A methionine at the very start of the target chain lay tucked between the CDR1 loop and the framework of a 125-residue nanobody. The target was a DUF5655 domain-containing protein from Myxococcia. Nothing was tested at the bench: the structures and all effects on binding were computed.

Target sequence: MESEIGRYFEGRLLETQQLLRAIYDMALGQGKDTCAWIDGRELVFGRGEPRGGRGFLRVIPGEVAAVLAFPMGHRIMDPKKKAKGPAGSQTSLSITHASQLDAYLRRMVESAYAHDG

Starting nanobody: QVQLVESGGGSVQAGGSLRLSCAASGSTSSILQAGWFRQAPGKEREGVAALITFFGDTYYADSVKGRFTVSLDNAKNTVYLQMNSLKPEDTALYYCAAQEAVSRRNLPASEYDYWGQGTQVTVSA

Numbering ran sequentially along each chain and followed no antibody scheme. Beyond that methionine, Met1, the target presented helices to CDR2 and a strand to CDR1 and CDR3. Each step altered the reference, the best design so far, and only improvements were carried forward.

The first swap, Ser29Ala, replaced a CDR1 serine that grazed target Glu2, Ser3, Glu4 and Arg7. Upon this change, the complex was predicted to form about as readily. Alanine still brushed Glu4 and Arg7, suggesting that the hydroxyl had contributed little.

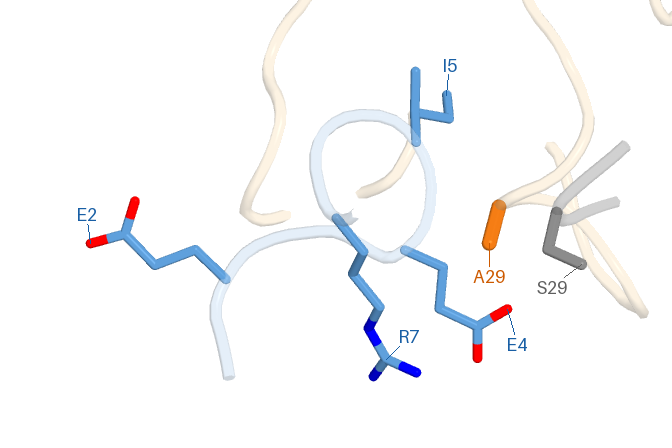
Ser29Ala near target Glu2, Glu4, Ile5 and Arg7, with the old side chain gray, the new one orange and target residues blue. Here and below, any dashes link polar atoms that lie close in one sampled model; the text goes by what most predictions agree on, which may be fewer bonds.

Ser30Arg and Ala34Val came together in CDR1, where the serine had no stable contact and the alanine just reached target Met1. This binder was a stronger predicted hit and became the reference. Arg30 found no partner, while Val34 packed against Met1. A snugger hydrophobic fit around the methionine was plausible, although neither swap was tried alone.

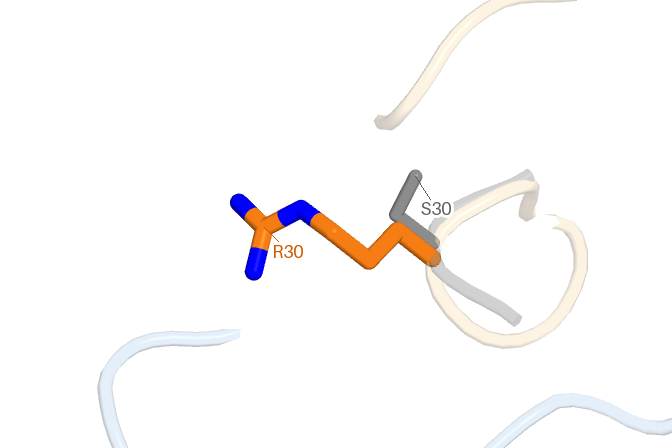
Ser30Arg, with no target residue close enough to draw.

Arg104Ser shortened a CDR3 residue that lay against target Lys32 and shared a backbone hydrogen bond with target Thr34. Put simply, the binder was expected to stick much as before. Serine kept both contacts and hydrogen-bonded to the target backbone at Gly31 and Lys32, so the positive charge appeared dispensable.

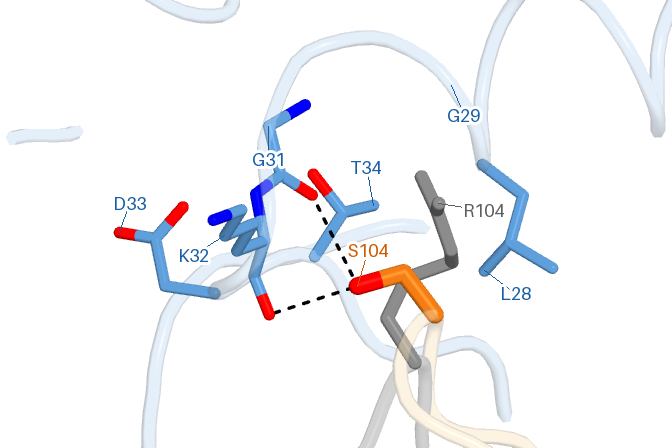
Arg104Ser beside target Leu28, Gly31, Lys32 and Thr34.

The next step paired Glu100Arg with Ser103Val in CDR3. The glutamate had formed a salt bridge with target Arg51, and the serine had skimmed target Thr34 and Cys35. The modelled interaction suffered. Arg100 only grazed target Ala36, Trp37 and Arg51, and Val103 brushed Thr34. Replacing an ion pair with like charges could explain the loss, but the valine may have shared the blame.

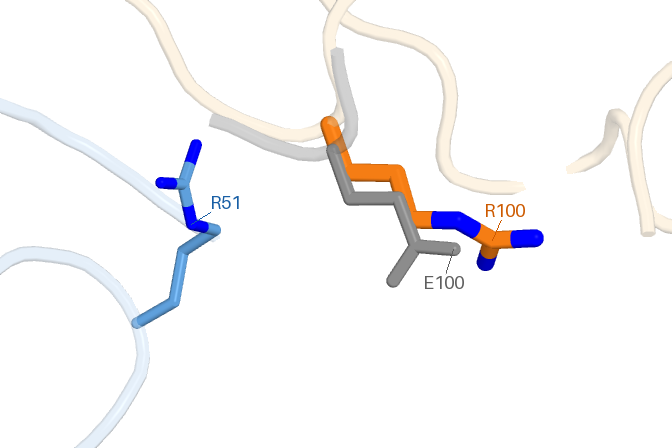
Glu100Arg beside target Arg51.

Arg104Trp returned to the arginine that contacted target Lys32 and Thr34. It yielded a binder predicted to grip less firmly than the reference. Tryptophan rested on target Leu28 and Lys32, but the backbone bond to Thr34 disappeared, as did the packing of binder Val102 on Leu28. The rigid ring perhaps disturbed a loop arrangement that serine had preserved.

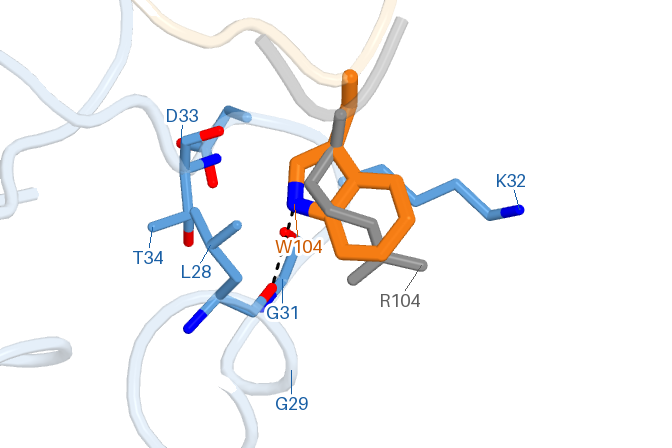
Arg104Trp beside target Leu28, Gly31, Lys32 and Thr34.

Ser103Val and Arg105Leu altered CDR3 residues in light contact with the target, the former at Thr34 and Cys35, the latter at Lys32. With these swaps, the computed complex formed less readily. Val103 remained peripheral, Leu105 had no lasting contact, and the binder shifted, its Ile31 and Val34 losing their packing on target Met1. A valine, branched close to the backbone, may have suited the loop poorly, though its effect was not isolated.

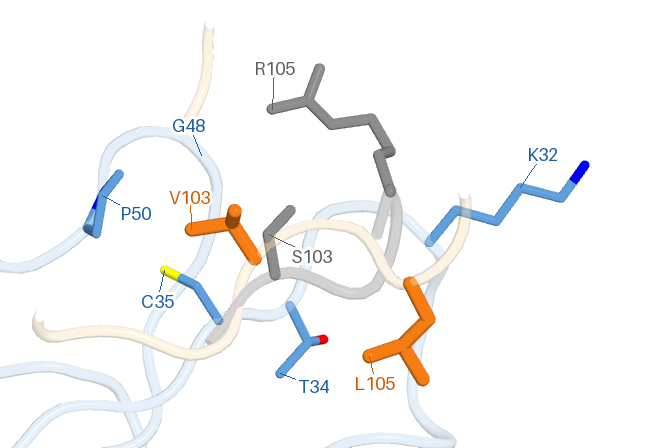
Ser103Val and Arg105Leu with target Lys32, Thr34, Cys35 and Pro50.

Asp57Tyr, in CDR2, was combined with Arg105Asp. Asp57 had formed a salt bridge with target Arg21 while lying near the like charge of target Asp25, and Arg105 had grazed target Lys32. The variant was a comparable predicted hit to the reference. Tyr57 packed on target Arg21, Tyr24 and Asp25 and hydrogen-bonded to the last, while Asp105 made no stable contact. The new contacts may have roughly repaid the lost ion pair.

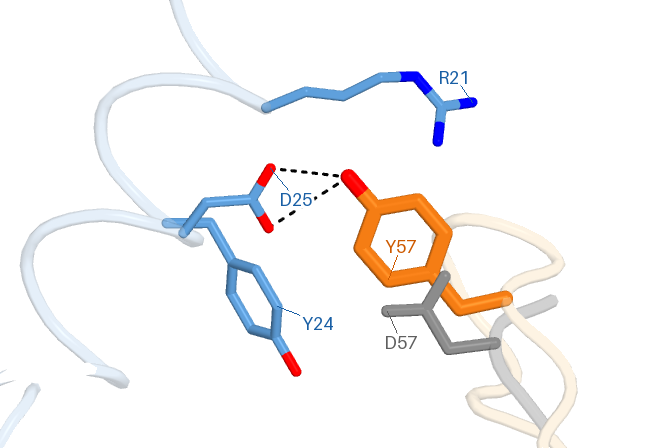
Asp57Tyr with target Arg21, Tyr24 and Asp25.

Phe54Gln replaced a CDR2 ring seated against target Ile5, Phe9 and Tyr24, while Ser103Asp changed the serine near target Thr34 and Cys35. In short, the binder was predicted to stick less tightly. Gln54 kept Ile5 and Phe9 and hydrogen-bonded to target Ser3 and the Gly6 backbone, but lost Tyr24. Asp103 made only glancing contacts. Polar bonds seemed a poor exchange for aromatic packing, although the aspartate could also have mattered.

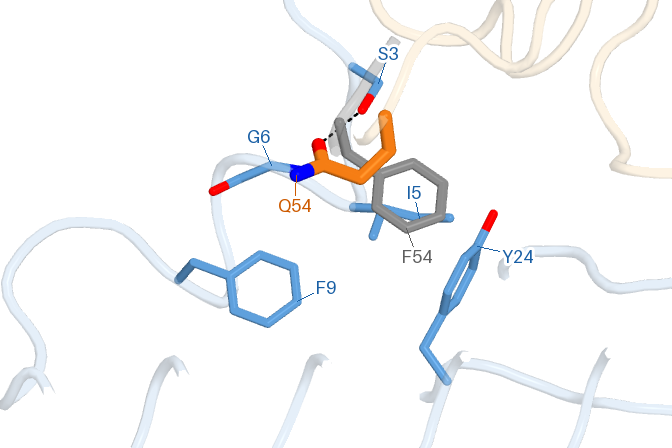
Phe54Gln among target Ser3, Ile5, Gly6, Phe9 and Tyr24.

Val102Thr exchanged a methyl for a hydroxyl in a CDR3 residue that packed on target Leu28 and paired, backbone to backbone, with target Ala36. The predicted interaction suffered greatly. The backbone bond survived, but the Leu28 packing did not. Because the two side chains are nearly the same shape, the likely cost was placing a polar group in hydrophobic surroundings.

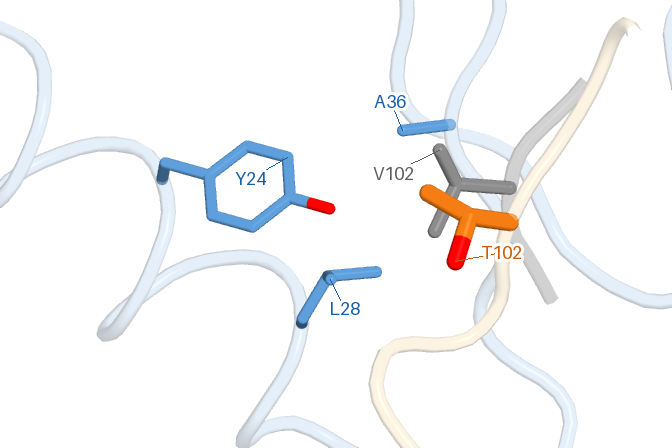
Val102Thr with target Tyr24, Leu28 and Ala36.

Leu32Tyr and Phe54Ser followed. The CDR1 leucine had rested on target Trp37 and Ile38, and the phenylalanine on target Ile5, Phe9 and Tyr24. The pair yielded a binder expected to grip far less firmly. It could not be placed reliably on the target, so its contacts were unknown. Crowding by tyrosine, a cavity left by serine, or both may have been responsible.

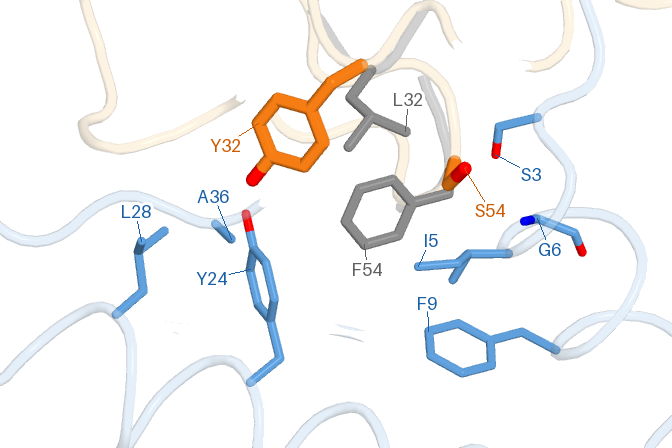
Phe54Ser and Leu32Tyr laid onto the earlier design's pose, near target Ile5, Phe9, Tyr24, Leu28 and Ala36.

Gln33Met changed a CDR1 residue with no persistent target contact. After the swap, the modelled complex formed about as readily. Methionine found no partner either, which probably accounted for the indifference.

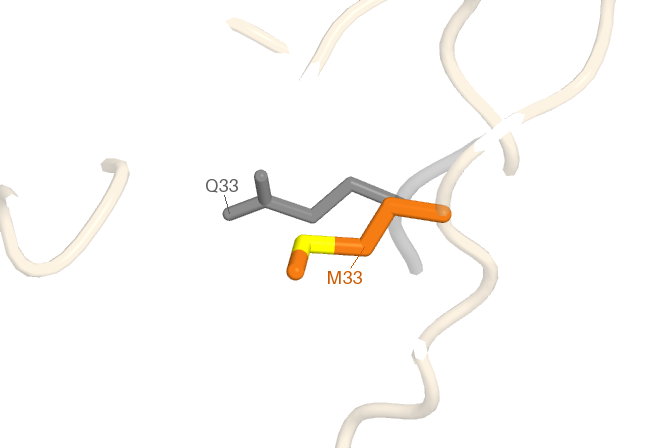
Gln33Met, with no target residue near enough to show.

Leu32Ser changed only the leucine that lay on target Trp37 and Ile38. This binder was a far weaker predicted hit than the reference. Serine lost both contacts and merely brushed target Ile5, implying that this stretch of strand needed a substantial nonpolar partner.

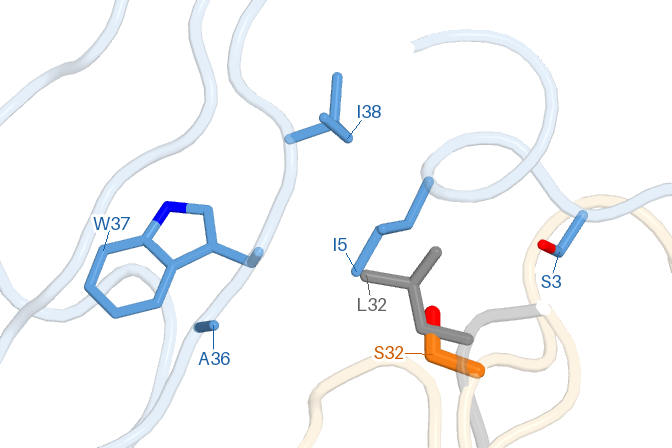
Leu32Ser with target Ile5, Ala36, Trp37 and Ile38.

Ile52Phe enlarged a CDR2 residue that just reached target Tyr24. Simply stated, the binder was computed to stick less tightly. The ring grazed target Tyr24 and Leu28 without settling on either. Its bulk may have been awkward, but the contacts gave no clear explanation.

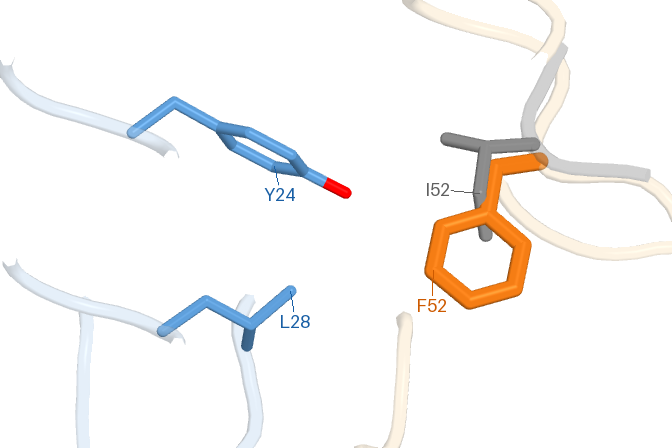
Ile52Phe near target Tyr24 and Leu28.

Ile52Thr put a smaller, polar residue at the same position beside target Tyr24. The predicted interaction was essentially unaffected. Threonine kept the light contact, suggesting that this position tolerated polarity better than bulk. Binder Val102 lost its packing on target Leu28 here too, so that loss alone was unlikely to explain the earlier setbacks.

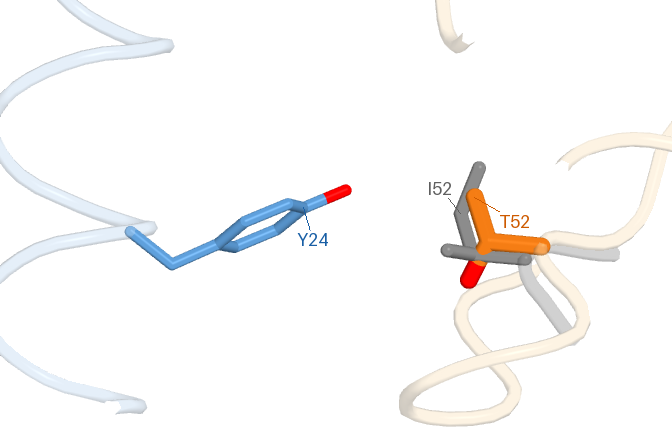
Ile52Thr near target Tyr24.

Pro108Ala removed a CDR3 proline that made no stable contact with the target. It yielded a binder predicted to grip more firmly, which became the reference. Alanine did not engage the target either, leaving the gain unexplained by contacts. Releasing proline's backbone constraint may have let the loop settle more favorably.

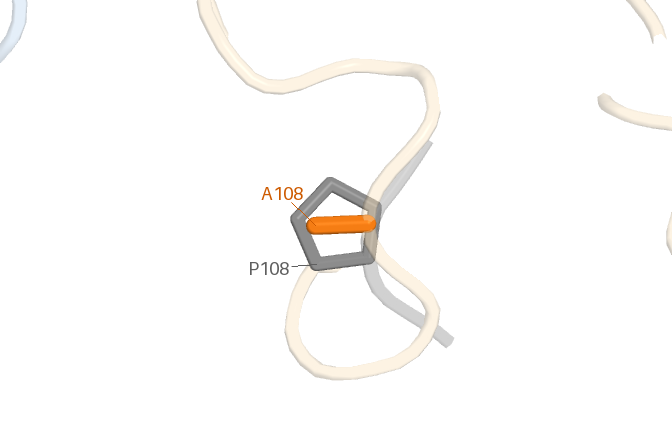
Pro108Ala, with no target residue within drawing range.

Ser29Asn and Ser103His replaced serines that skimmed the target, the first at Glu2 and Ser3, the second at Thr34 and Cys35. Upon these swaps, the complex was predicted to form less readily. Asn29 kept the same faint contacts, while His103 packed on target Cys35 and Pro50. The added packing did not explain the decline, and neither swap could be singled out.

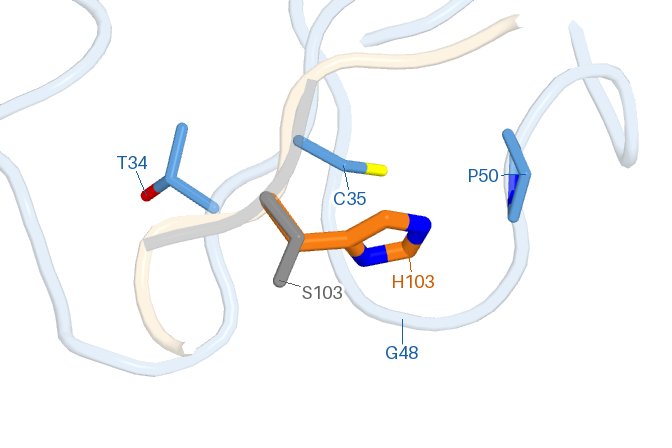
Ser103His with target Thr34, Cys35, Gly48 and Pro50.

The best design overall carried Ser30Arg, Ala34Val and Pro108Ala. It was predicted to bind far better than the starting nanobody, with moderate confidence in the modelled interface.

Final sequence: QVQLVESGGGSVQAGGSLRLSCAASGSTSRILQVGWFRQAPGKEREGVAALITFFGDTYYADSVKGRFTVSLDNAKNTVYLQMNSLKPEDTALYYCAAQEAVSRRNLAASEYDYWGQGTQVTVSA

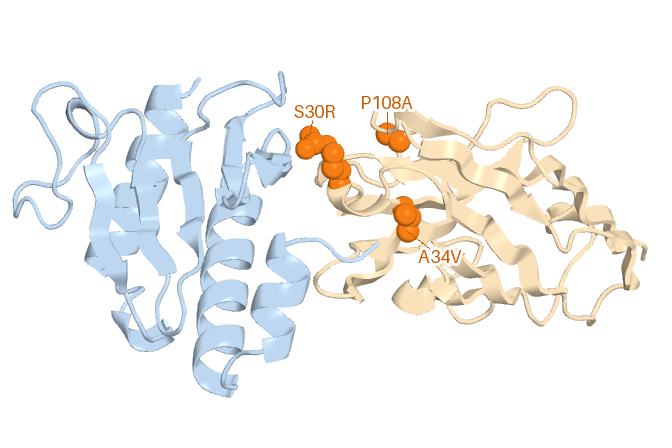
The final complex, with the target pale blue, the binder pale orange and the side chains that differ from the start as orange spheres.

The predictions favored a binder with well-fitted hydrophobic side chains: Leu32 against target Trp37 and Ile38, Val102 beside target Leu28 with its backbone bonded to target Ala36, and Phe54 against target Ile5, Phe9, Tyr24 and Leu43. Polar swaps were the main thing to avoid there, most clearly at binder positions 32 and 102, which were changed singly. Target Met1 was enclosed by binder Ile31, Val34, Thr53, Leu72 and Asn74. Binder Phe55, never varied, covered target Phe9, Arg21 and Tyr24.

Around these anchors, the favored design paired binder Asp57 with target Arg21, though tyrosine seemed an acceptable substitute. It met target Arg51 with binder Gln99 and Asp113, and a positive charge nearby looked unhelpful. The predictions also argued against aromatic bulk at binder positions 52 and 104 and, more tentatively, for keeping Ser103, whose replacements all fared worse but always came with a second swap. Away from the contact surface, they preferred alanine to proline at binder position 108.